Minibinder edits against a PqqD family protein

A tyrosine on one of the target's strands offers a binder three things at once: a ring, a hydroxyl and an accessible backbone. The target is a PqqD family protein from Megasphaera elsdenii, and the binder is a helical miniprotein of 63 residues. All structures and effects on binding here are a model's best guesses, not measurements.

Target sequence: MNIVYKWMSSKKPIQLVIKCRKEGDFSIVYGKTLEICYLNKTSGLVLSLCNGKNSIADIRNYMLAHFEVEASELEDDLVNIIRDLQWKQMVVLEE

Starting binder: REEEEEYLFSIAKSIILSIAVNEDLEDLIEKIKEELKKRGLKDSQYEFAQRIVRAILRLIYDV

A model of the two together, with the target as the first chain:
């Protein structure tokens, strides 16, 4: 298990998106920074689940139920995706 | 994989921001296409970059 994932898994991300344009295999998003950003399909899905009610563990379990992916690989991907979304100021993590 | 998509996005965004100032949408699209052609992209890259341009413009113009 990814150690950062373990620490992060109980946090509940909340999206900060003002506008989103979904193009099937990617999304173009506009957030509080007033910056236009590109999200691949997986990052866009994760962002769509960031409603303040789902923990990162809940998001992991949702994705394991809907996609054929190894849990350890998904945990690594989720850490990277959430960190990227935080850097782009598209999410904030709540306790 | 994602590095190429983000590279194409950065090109599309840079072109749009450099020329998207109070212009008619049709004129803007044509200028963006001409600037994209200058980048020496493969046909598949050019097509994907055009999809990105359209998505950005629709977001900006709310259409």
């Amino acid at each position: 298990m990814n150690i950062v994932y373990k620490w992060m898994s109980s946090k509940k991300p909340i999206q900060l998106v003002i506008k989103c344009r979904k193009e099937g295999d990617f999304s173009i998003v506009y957030g509080k920074t007033l910056e236009i950003c590109y999200l691949n399909k997986t990052s866009g899905l994760v962002l769509s689940l960031c409603n303040g009610k789902n923990s990162i563990a809940d998001i992991r379990n949702y994705m394991l139920a809907h996609f054929e992916v190894e849990a350890s690989e998904l945990e690594d991907d989720l850490v990277n995706i959430i960190r990227d979304l935080q850097w782009k100021q598209m999410v904030v993590l709540e306790e | 994989r994602e590095e190429e998509e983000e590279y194409l996005f950065s090109i599309a965004k840079s072109i749009i921001l450099s020329i998207a100032v109070n212009e008619d949408l049709e004129d803007l699209i044509e200028k963006i296409k001409e600037e994209l052609k200058k980048r020496g992209l493969k046909d598949s890259q050019y097509e994907f970059a055009q999809r990105i341009v359209r998505a950005i413009l629709r977001l900006i113009y709310d259409v």

That tyrosine is target Y38, which forms a hydrophobic patch with F26, I28 and I36, bordered by charged residues. Binder helices 1 and 3 lie across it. Each variant is compared with the parent sequence, the best design so far.

Variant 1. My read on E2D with F9Y is no real difference in predicted affinity. Binder Y9 keeps the old ring's packing against target I28, C37 and Y38. It hydrogen-bonds to the target I36 backbone, but binder K13 loses its own bond there, so the trade may be even. The parent sequence stays.

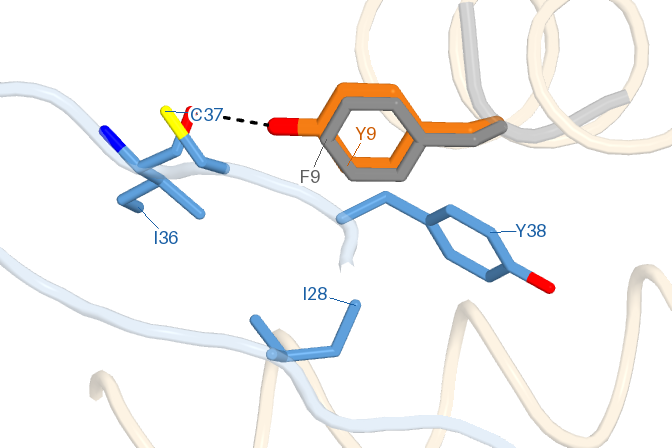
F9Y, with the old side chain in gray, the new one in orange, and target I28, I36, C37 and Y38 in blue. In every panel, a dashed line is a polar contact in that particular model; the text goes by what most predictions agree on, which may be fewer bonds.

Variant 2. Applied to the parent sequence, E2Y with R51N is predicted to disfavor binding. The model finds no reliable placement. Binder R51 normally bonds to the target E23 backbone, pairs with D25 and lies against F26; a short, neutral asparagine probably cannot do all that, though E2Y may contribute.

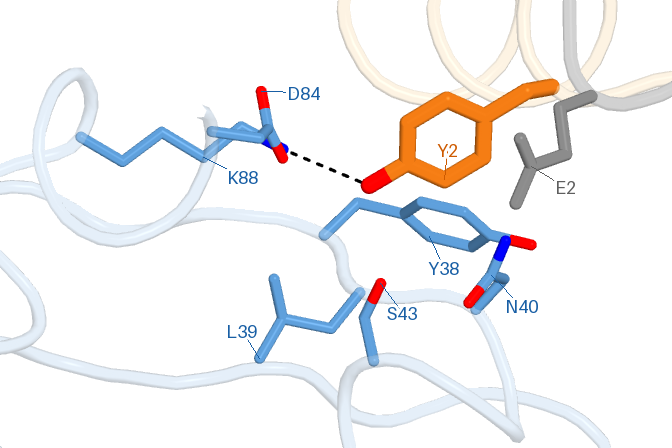
E2Y near target Y38, L39, N40 and K88.

Variant 3. With E2D and L59S, the modelled association is weaker than in the parent sequence, and the pose is uncertain. Binder L59 normally nestles among target K19, I28, V29 and Y30. Since E2D also appears in the neutral first variant, losing leucine's hydrophobic bulk is the likelier cause.

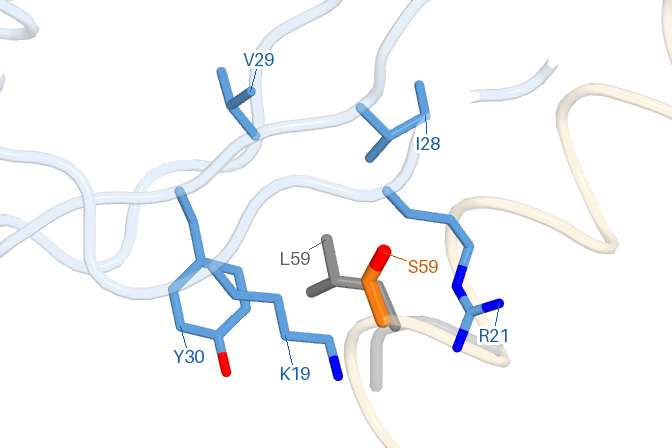
L59S among target K19, R21, I28, V29 and Y30.

Variant 4. If F9D and F48K are made, binding is expected to be far poorer. No dependable complex emerges. In the parent sequence, F9 covers target I28, I36, C37 and Y38, while F48 covers target F26 and Y38. Burying charges on this surface is presumably costly.

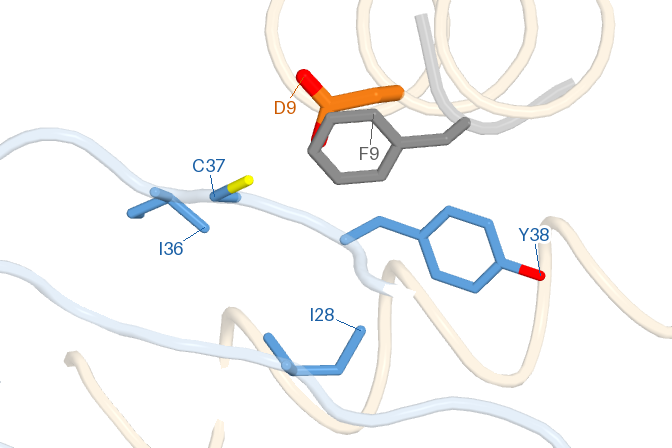
F9D facing target I28, I36, C37 and Y38.

Variant 5. I read E6A with K13W as leaving predicted affinity about the same. Binder E6 only grazes target Y38, so has little to lose. Binder W13 gives up lysine's salt bridge to target E35 and backbone bond to I36, but packs against I36, perhaps compensating. Neither edit is kept.

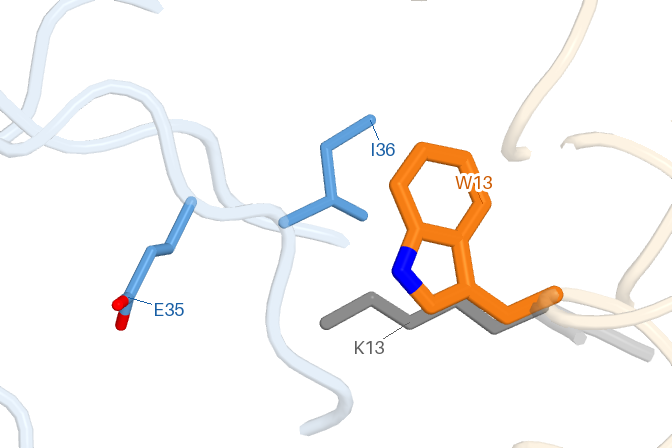
K13W beside target E35 and I36.

Variant 6. Introducing L59N and V63I strongly disfavors computed binding, and leaves the pose unresolved. The original V63 only brushes target R21, whereas binder L59 is well packed. As with serine, a polar side chain at 59 is the main suspect.

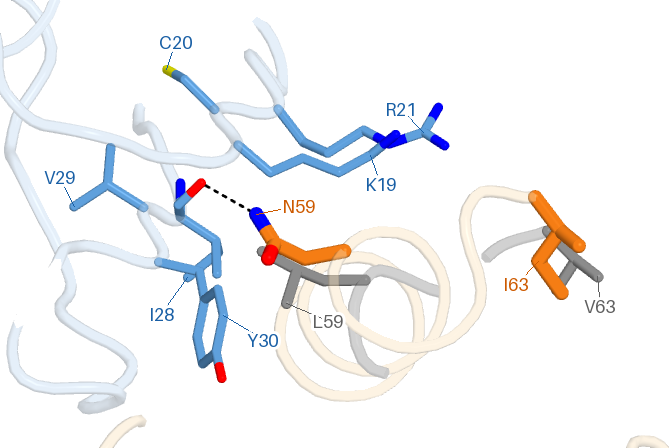
L59N and V63I with target K19, R21, I28 and Y30.

Variant 7. In the I56F, L59E variant, the predicted hold on the target is far weaker. There is no trustworthy structure to inspect. Both original residues touch target I28, where phenylalanine might crowd the interface and glutamate would bring charge against a nonpolar surface.

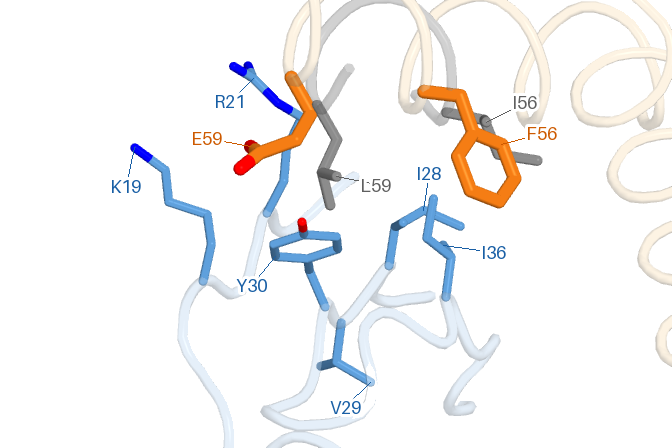
L59E and I56F with target K19, I28, Y30 and I36.

Variant 8. If E6Q, L28V and R58K are made, binding is expected to be better. Binder Q6 gains a hydrogen bond to the target Y38 backbone, plausibly because an amide can donate as well as accept. Binder V28 makes no lasting contact, and K58, like arginine, sits against the positive target R21. No edit is isolated, and all three enter the parent sequence.

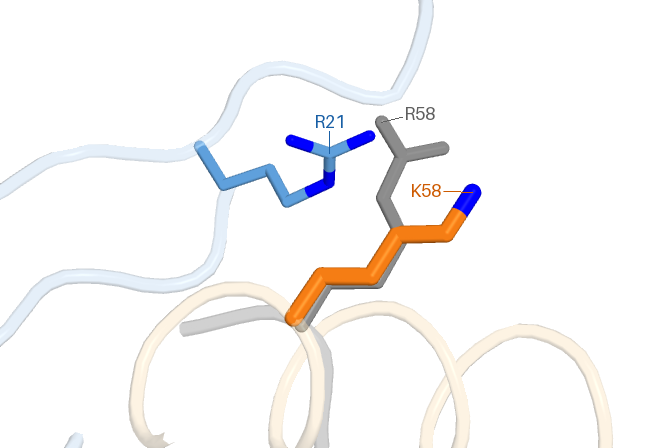
R58K next to target R21.

Variant 9. My read on Q6E with A55M is a large loss in predicted affinity. The new backbone bond to target Y38 disappears. Binder M55 reaches target R21, while binder R51 trades its bonds to target D25 and the E23 backbone for a salt bridge with E23. Methionine's bulk may be displacing its neighbor.

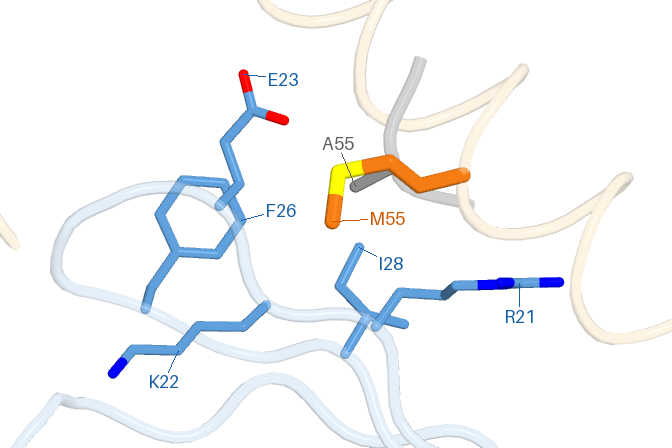
A55M among target R21, E23, F26 and I28.

Variant 10. Applied to the parent sequence, R1N with V21P favors modelled binding. Both are binder loop positions with no persistent target contact before or after, so the contacts do not explain the gain. Both edits are carried forward.

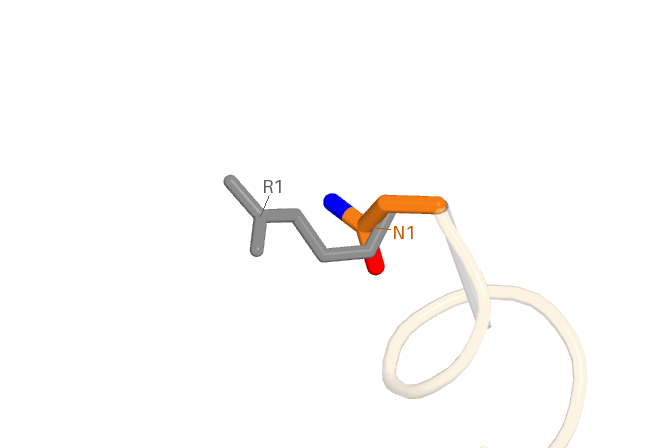
R1N, with no target residue near enough to draw.

Variant 11. With I52V and K58R, computed binding is weaker than in the parent sequence. The shorter V52 still meets target F26 but no longer Y38, and binder Q6 loses its backbone bond. Binder R58 adds a salt bridge to target E23, apparently too little to compensate.

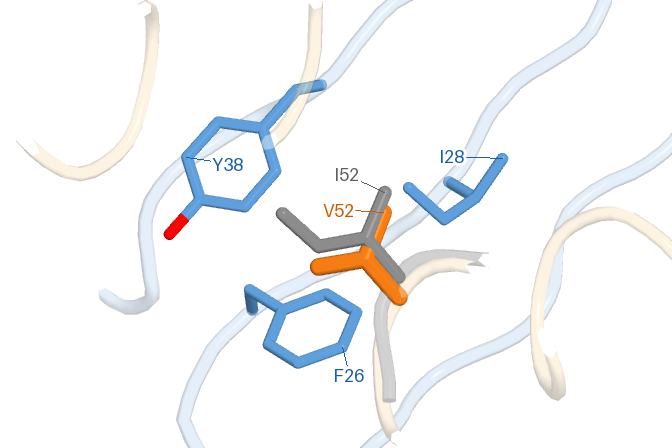
I52V facing target F26, I28 and Y38.

Variant 12. Making F48V and V63R gives far poorer predicted binding. Neither new residue holds a target contact. The ring's packing against target F26 and Y38 is gone, as are the bond from binder Q6 and the grip of binder R51 on target D25 and F26. Binder F48 may brace this whole region.

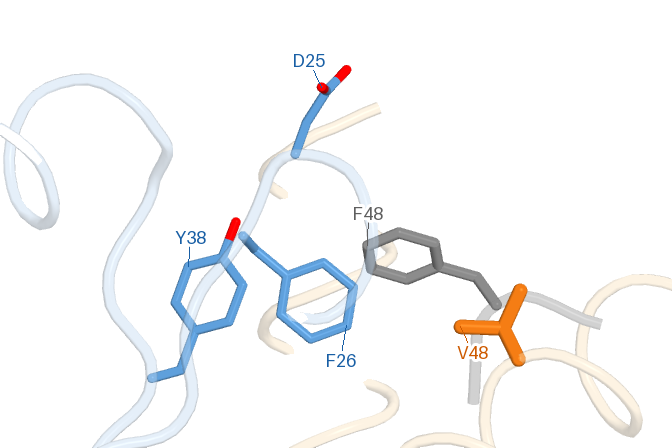
F48V near target D25, F26 and Y38.

Variant 13. I read F9M with K58A as a large drop in modelled affinity. Binder M9 touches the same residues as phenylalanine, and A58 still meets target R21, yet the Q6 bond and some helix 3 packing vanish. A flexible chain may seat the binder less well than a flat ring, though K58A could share the blame.

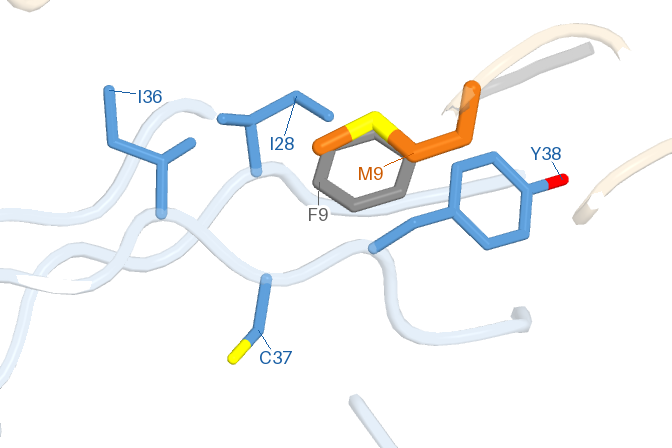
F9M against target I28, I36, C37 and Y38.

Variant 14. Together, E2T, A55M and I60L are predicted to disfavor binding strongly. Binder T2 loses glutamate's hydrogen bond to target N40, while L60 keeps contact with target I36. Binder M55 spreads onto target R21 and K22, and binder R51 switches partners as in variant 9, again suggesting crowding.

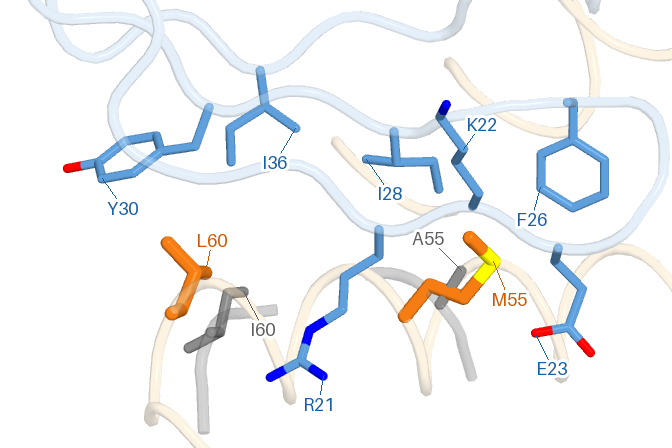
A55M and I60L with target R21, E23, F26, I28 and I36.

Variant 15. In the Q6A, A55F variant, the computed association is far weaker, with no settled pose. Alanine cannot make glutamine's bond to target Y38, and a ring probably overfills the space binder A55 occupies against target E23, F26 and I28.

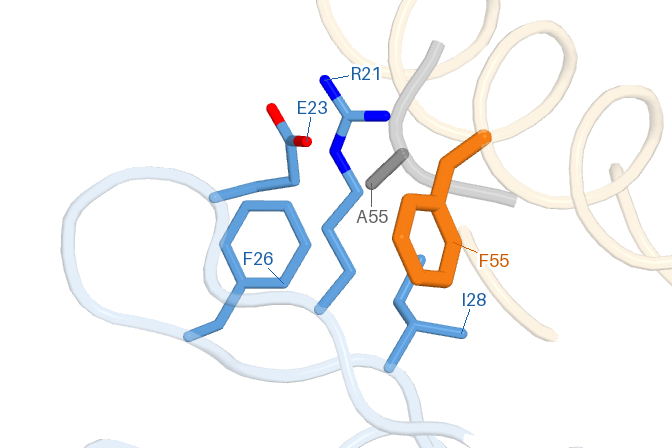
A55F among target R21, E23, F26 and I28.

Variant 16. If E5G, K58W and L59F are made, binding is expected to be much poorer. The new rings touch more of the target, but the hydrogen bonds from binder position 5 to target Y38 and from the backbone of 59 to target K19 are lost. Binder I56 also leaves target I28. The rings may prop helix 3 away, and glycine may loosen helix 1.

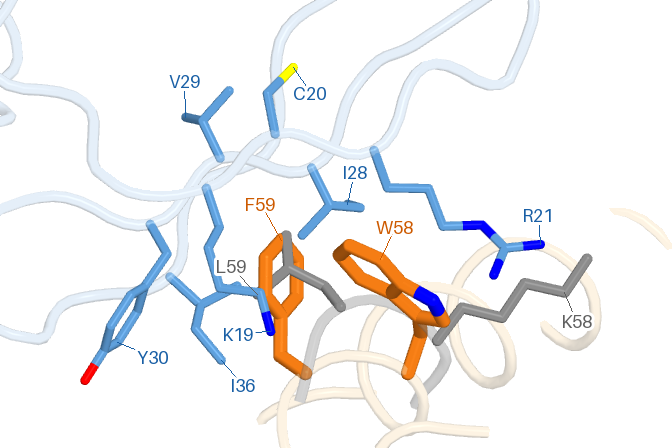
L59F and K58W with target K19, R21, I28, Y30 and I36.

Variant 17. My read on F9Q with L59M is a steep loss in predicted affinity. The binder shifts: Q9 abandons target I28, I36 and C37, M59 loses the backbone bond to target K19, and binder E5 and Q6 release target Y38. Glutamine is probably too polar to anchor helix 1 in place.

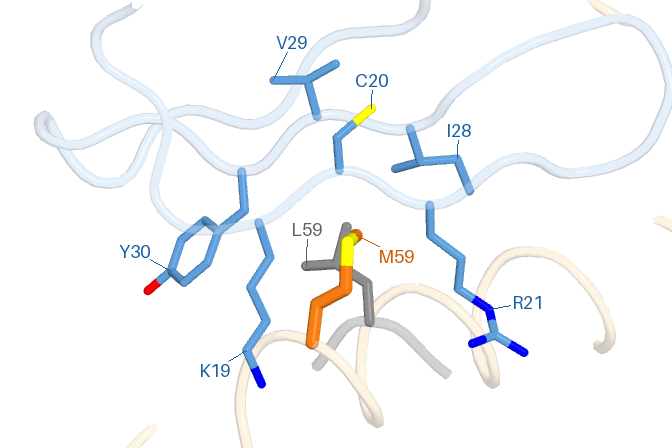
L59M among target K19, C20, R21, I28 and Y30.

Variant 18. Applied together, F9M, I52L and L59Y strongly disfavor modelled binding. The binder cannot be placed with confidence. Each edit reshapes a side chain lying on the hydrophobic patch, so poor fit is plausible, but their effects cannot be separated.

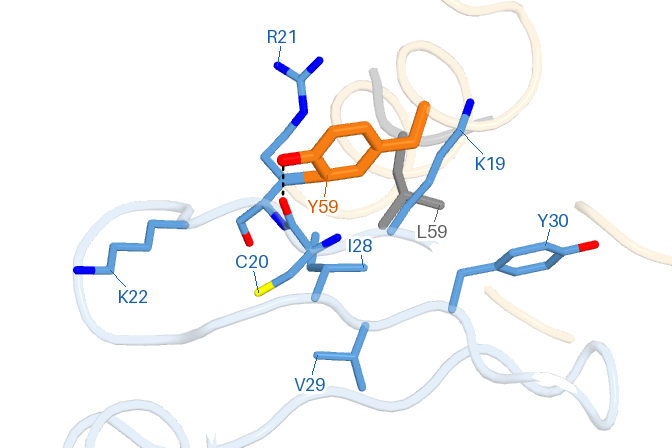
L59Y near target K19, R21, I28, V29 and Y30.

Variant 19. With I32T and I60L, predicted binding is stronger than in the parent sequence. Binder T32 stays off the interface. Binder L60 packs against target I36 as isoleucine does, and binder I56 now joins it, perhaps tightening that edge. Both edits are kept, which suggests I60L is not the main problem in variant 14.

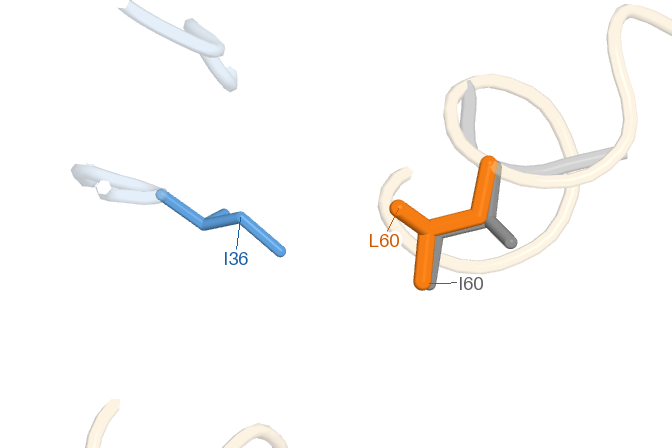
I60L beside target I36.

Variant 19 is the best design overall, carrying R1N, E6Q, V21P, L28V, I32T, R58K and I60L. It is predicted to bind far better than the starting binder, through a confidently modelled interface.

Final binder: NEEEEQYLFSIAKSIILSIAPNEDLEDVIEKTKEELKKRGLKDSQYEFAQRIVRAILKLLYDV

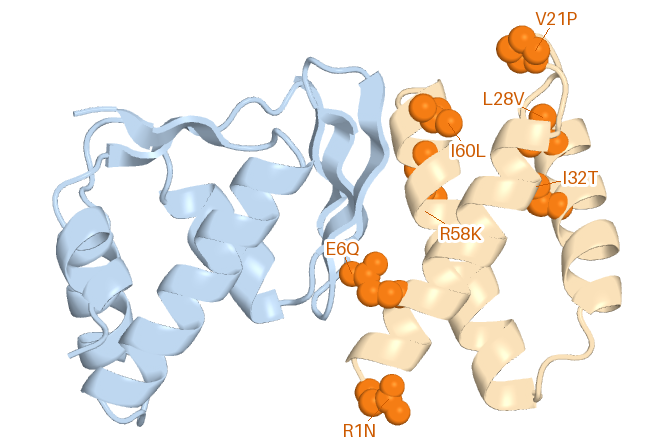
The final complex, with the target in pale blue, the binder in pale orange and side chains that differ from the start as orange spheres.

The predictions favor a closely fitted hydrophobic core. On the binder, that means aromatic rings at 9 and 48 against target Y38 and its neighbors, isoleucines at 52 and 56, a small alanine at 55 over target F26, and leucines at 59 and 60 toward target Y30 and I36. Tyrosine appears tolerated at 9.

Around this core they favor matched polar partners: binder E2 with target N40, binder E5 and Q6 with target Y38, binder R51 with target D25 and the E23 backbone, and binder D62 with target K19. The salt bridge from binder K13 seems replaceable.

They argue against bulk at 55, smaller residues at 48, 51 or 52, nonaromatic residues at 9, and every replacement tried for L59, although these readings all rest on combined edits. Touching more of this target appears less useful than keeping the core seated and its surrounding hydrogen bonds intact.